Designing a nanobody against a Pseudomonas DUF3304 protein

The target is a DUF3304 domain-containing protein from Pseudomonas, possibly just one domain of it. Its site combines strands bearing hydrophobic and charged side chains with neighbouring loops.

Target sequence: MYLVITHWDIALPTVNVHYSKAGRDEFRYIWNVQDRIYKGGMLPGGGAMDNGVLFPDDEFFMEFSWWSNKGGRNHCISITPKWPNTDIYLDADGNIDMRKESGTDADRLKECQWDLAKP

Starting nanobody, 124 residues: QVQLVESGGGSVQAGGSLRLSCAASGSISIFGTMAWFRQAPGKGREGVAVISDKTYYADAVKGRFTISQDNAKNTLYLQMNSLKPEDTAMYYCAANLNEPTSRIGFYEEFYDYWGQGTQVTVSS

The structures and binding effects described here are computed predictions, not experimental measurements. Residues are numbered sequentially along each chain, and every substitution is in the binder, which meets the target mainly through its third binding loop, CDR3. The starting design is our first running best, and substitutions carry forward only where stated.

(1) Problem: What verdict would you give Asp112→Lys, in CDR3? Solution: Unfavourable; predicted binding goes down. Asp112 forms a salt bridge with target Arg28, whereas the variant has no reliable placement on the target. Putting a positive charge beside an arginine probably turns attraction into repulsion.

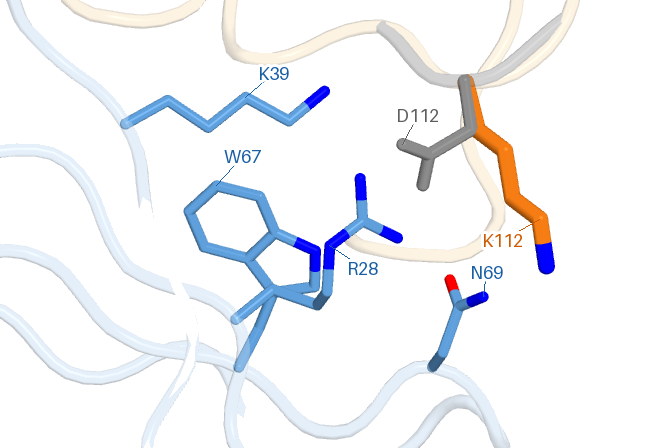
Asp112→Lys laid onto the earlier pose, with the old side chain gray, the new one orange, and target Arg28, Lys39, Trp67 and Asn69 blue. Here and below, any dashes link polar atoms that lie close in one sampled model; only those that persist from model to model count as bonds in the text.

(2) Problem: Is the CDR3 variant Phe110→Ser worse at binding than the running best? Solution: Yes, it is predicted to be worse. Phe110 rests against target Trp67, and with serine the binding pose becomes uncertain. A small polar group presumably cannot replace the contact between two aromatic rings.

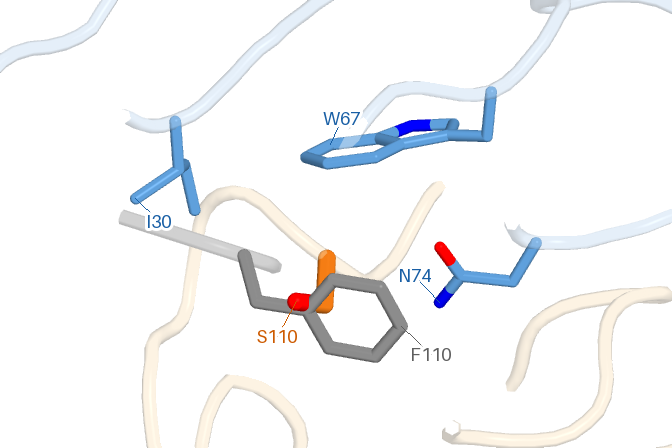
Phe110→Ser with target Ile30, Trp67 and Asn74.

(3) Problem: Could you check whether Thr101→Asp, in CDR3, gives the target a stronger partner? Solution: No, an equivalent one in the prediction. Contacts with target Asn74 and Trp114 give way to a salt bridge with target Arg73, while binder Tyr107 gains contact with target Asn32. The gains and losses seem to cancel.

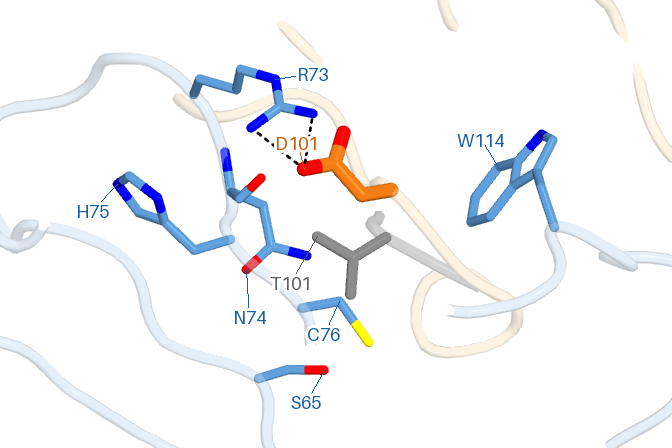
Thr101→Asp with target Arg73, Asn74 and Trp114.

(4) Problem: How would you judge Phe106→Tyr together with Tyr111→Lys, both in CDR3? Solution: Very unfavourable; computed binding falls sharply. Beforehand, Phe106 lies against target Leu116 and Pro119, and Tyr111 has no lasting target contact. The variant yields no trustworthy pose. A hydroxyl may suit that nonpolar patch poorly, or lysine may disturb the loop, but we cannot separate the two.

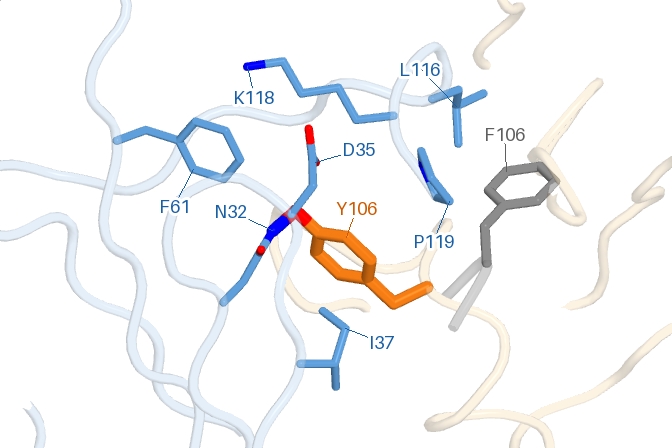
Phe106→Tyr with target Phe61, Leu116 and Pro119.

(5) Problem: Is the variant with Ile30→Arg in CDR1 and Pro100→Ser in CDR3 worse than the running best? Solution: No, it is predicted to bind better, and both substitutions carry forward. Binder position 30 makes no steady target contact either way. Position 100 leaves target Leu116 and grazes target Asn74 and Trp114. Binder Asn98 and Glu99 gain hydrogen bonds to the target backbone at Ser68 and Gly72 respectively, and Glu99 also meets target Arg73. Meanwhile, binder Thr101 and Ile104 lose packing against target Asn74 and Ile30 respectively. Removing a rigid proline may let the loop resettle, though neither substitution is tested alone.

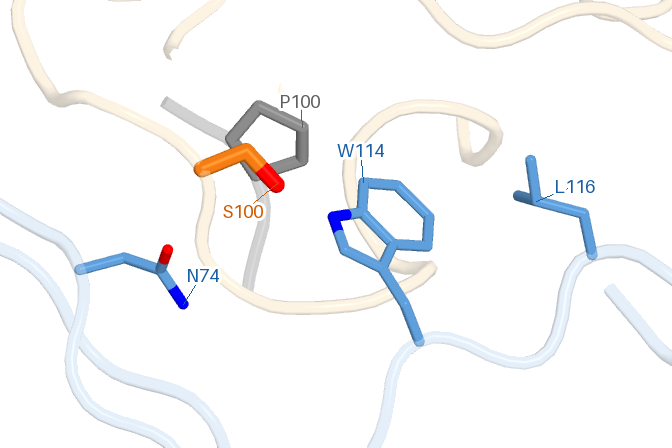
Pro100→Ser with target Asn74, Trp114 and Leu116.

(6) Problem: Do Ser100→Val and Thr101→Gln together give the target a stronger partner? Solution: No, an equivalent one as modelled. Valine sits more fully against target Asn74 and Trp114. Glutamine gains a hydrogen bond to target Arg73, but of threonine's hydrogen bonds to target Asn74 it keeps only the one from its own backbone. Binder Ile104 also loses contact with that asparagine, so this looks like an even trade.

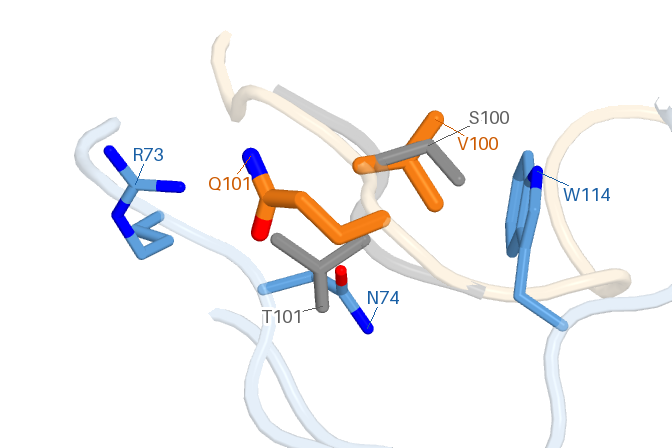
Ser100→Val and Thr101→Gln with target Arg73, Asn74 and Trp114.

(7) Problem: What is your verdict on Asn98→Phe, in CDR3? Solution: Very unfavourable; predicted binding drops steeply. Asn98 nestles against target Trp67, Gly71 and Gly72 and hydrogen-bonds to the backbone of target Ser68. With phenylalanine, no convincing complex emerges. The ring cannot make that bond and may be too bulky.

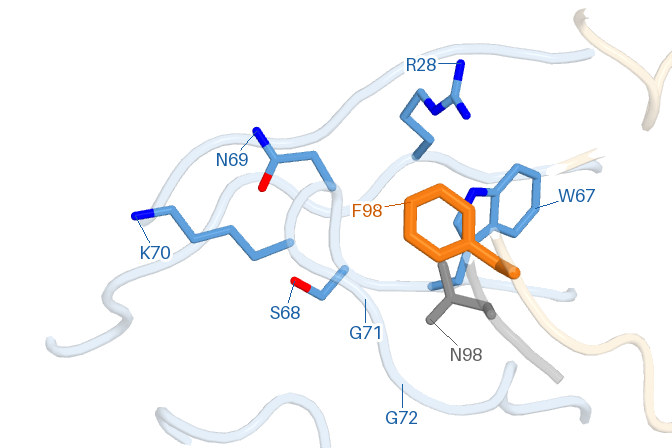
Asn98→Phe with target Trp67, Ser68, Gly71 and Gly72.

(8) Problem: Is the Asn98→Pro variant worse at binding than the running best? Solution: Yes, far worse in the prediction, and its position on the target is unresolved. Proline also lacks the amide that can bond to target Ser68, and it may additionally distort the loop's backbone.

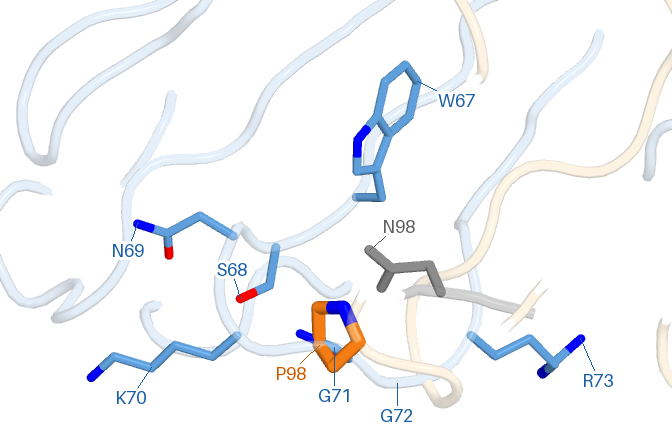
Asn98→Pro laid onto the earlier pose, with target Trp67, Ser68 and Gly72.

(9) Problem: Could you check whether Phe110→Ser, now made in the current running best, gives a stronger partner? Solution: No, a weaker one is predicted. This time there is a pose to inspect: the contact with target Trp67 disappears and serine finds no replacement. Binder Thr101 also loses its packing against target Arg73. Again, the ring seems to matter.

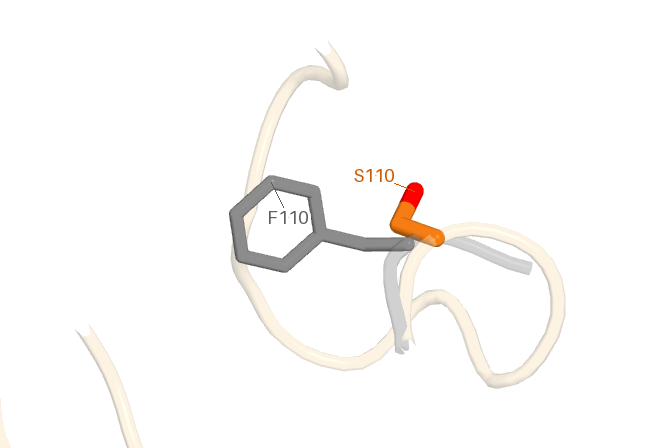
Phe110→Ser, with the earlier binder laid onto the new pose.

(10) Problem: What verdict would you give Leu97→Met, in CDR3? Solution: Neutral; modelled binding is flat. Both side chains only brush target Asn69, Gly71 and Gly72, so exchanging similarly sized hydrophobic groups here probably changes little.

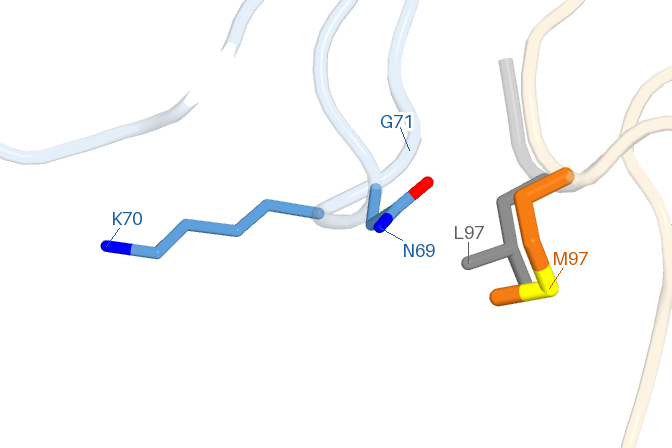
Leu97→Met with target Asn69, Lys70 and Gly71.

(11) Problem: Does the Asn98→Leu variant bind worse than the running best? Solution: Yes, it is predicted to, and it gives no dependable pose. Leucine is close to asparagine in size, but its side chain cannot hydrogen-bond to target Ser68. Taken with phenylalanine and proline, this suggests that the polar amide is important.

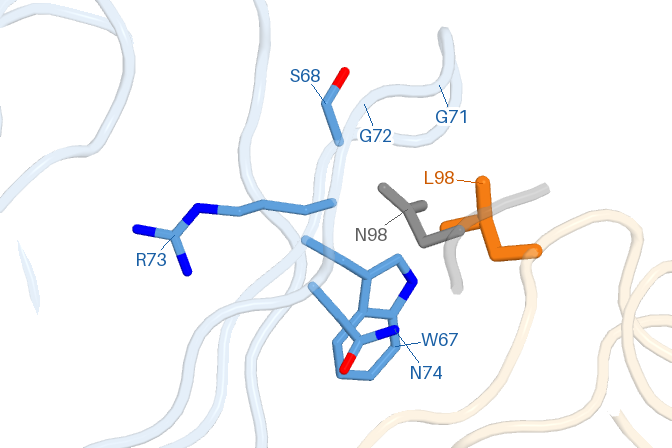
Asn98→Leu with target Trp67, Ser68, Gly71 and Gly72.

(12) Problem: Does Asp112→Glu give the target a stronger partner? Solution: Yes, a stronger one is predicted, and it becomes the running best. Both acids form a salt bridge with target Arg28, so the contacts alone do not explain the gain. Glutamate's extra methylene may allow a more comfortable reach.

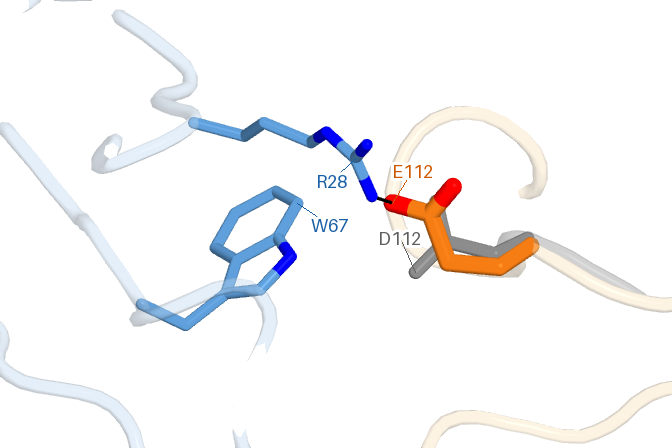
Asp112→Glu with target Arg28 and Trp67.

(13) Problem: How would you judge Ile104→Val, in CDR3? Solution: Neutral; computed binding holds level. Isoleucine touches target Ser65, Trp67 and Asn74, while the shorter valine touches target Ile30 instead. This surface appears to accept either branched hydrophobic side chain. The running best keeps isoleucine.

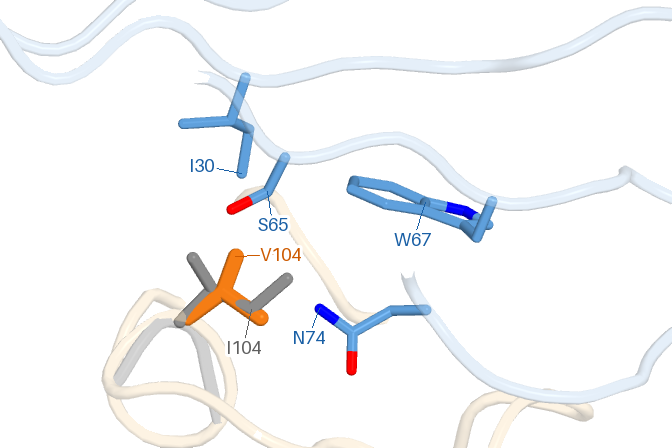
Ile104→Val with target Ile30, Ser65, Trp67 and Asn74.

(14) Problem: Is the variant combining Ile104→Val with Glu112→Leu worse than the running best? Solution: Yes, predicted binding is worse. Valine now contacts target Ile30 and Ser65, while leucine gives up the salt bridge to target Arg28 and gains no steady contact. Since valine alone is neutral, the missing negative charge is the likely cause.

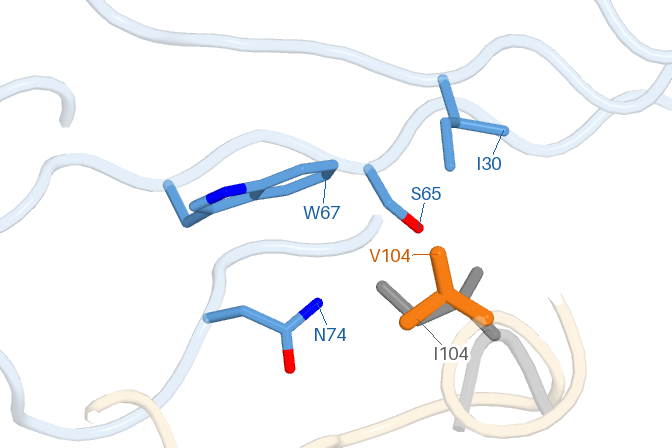
Ile104→Val in the double variant, with target Ile30, Ser65, Trp67 and Asn74.

(15) Problem: Could you check whether Ser102→Gln, in CDR3, makes a stronger partner? Solution: No, a much weaker one is predicted. Serine fits against target Cys76, whereas the glutamine variant cannot be placed with confidence. There may be too little room for the longer side chain.

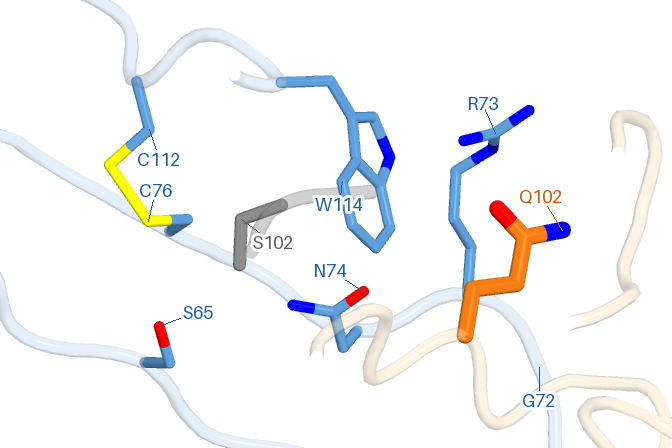
Ser102→Gln laid onto the earlier pose, with target Asn74, Cys76 and Trp114.

(16) Problem: What is your verdict on Phe110→Met? Solution: Very unfavourable; modelled binding falls a long way. Phenylalanine leans on target Trp67, but methionine leaves the complex poorly defined. Together with the serine variants, this suggests that a flat aromatic ring offers something hydrophobicity alone does not.

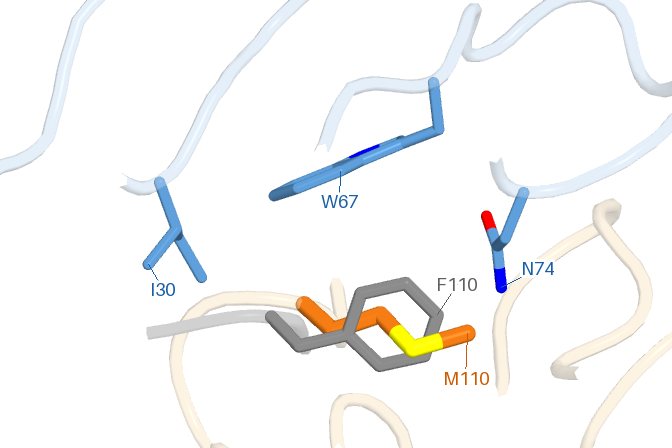
Phe110→Met with target Ile30, Trp67 and Asn74.

(17) Problem: Is the CDR3 variant Gly105→Ala worse at binding than the running best? Solution: No, it is predicted to be better, and it is kept. Glycine skims target Trp114, while alanine has no steady target contact. Binder Ser100 gains a hydrogen bond to target Asn74. However, binder Thr101 loses its backbone bond to that residue and its packing against target Arg73, and binder Ser102 leaves target Cys76. These exchanges do not clearly explain the gain; alanine may steady the loop by limiting backbone flexibility.

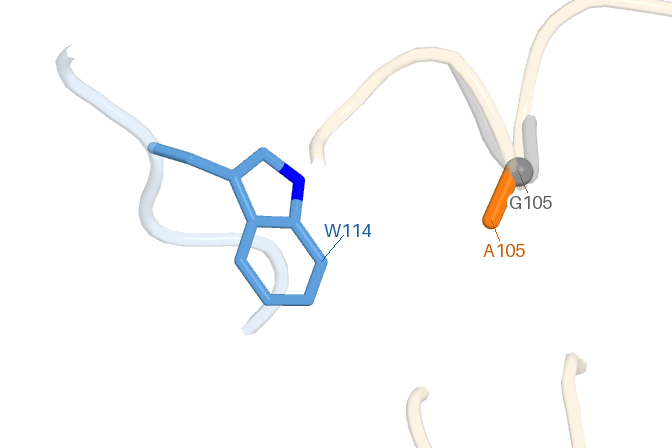
Gly105→Ala with target Trp114.

The overall best design carries Ile30→Arg, Pro100→Ser, Gly105→Ala and Asp112→Glu. It is predicted to bind far better than the start, with moderate confidence in the modelled interface.

Final sequence: QVQLVESGGGSVQAGGSLRLSCAASGSISRFGTMAWFRQAPGKGREGVAVISDKTYYADAVKGRFTISQDNAKNTLYLQMNSLKPEDTAMYYCAANLNESTSRIAFYEEFYEYWGQGTQVTVSS

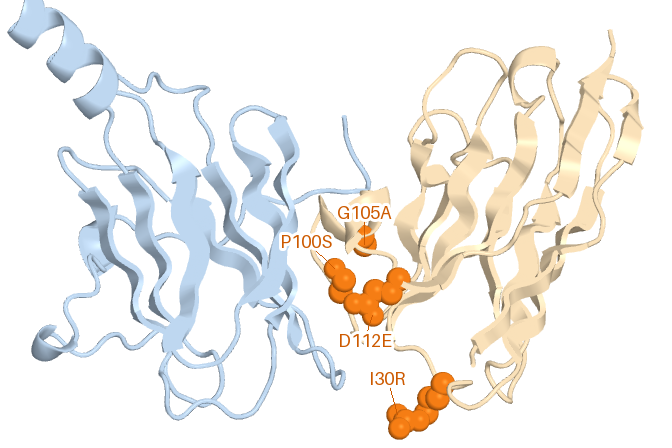
The final complex, with the target pale blue, the binder pale orange, and side chains that differ from the start as orange spheres.

So what does this target want? The predictions favour a binder with asparagine at 98 to bond to the target backbone, phenylalanine at 110 against target Trp67, and an acid at 112, preferably glutamate, facing target Arg28. They also favour a small serine at 102, alanine over glycine at 105, and serine at 100 in combination with arginine at 30. Binder positions 97, 101 and 104 tolerate the alternatives tried.

The modelled interface also relies on contacts never tested individually. Binder Arg103 forms a salt bridge with target Glu63, and binder Glu99 with target Arg73. Binder Tyr56 and Phe106 cover target Leu116, while binder Tyr107 and Glu109 lie against target Ile30 and Ile37.

The predictions argue against nonpolar replacements at 98, a long side chain such as glutamine at 102, losing the ring at 110, removing or reversing the charge at 112, and combining Phe106→Tyr with Tyr111→Lys.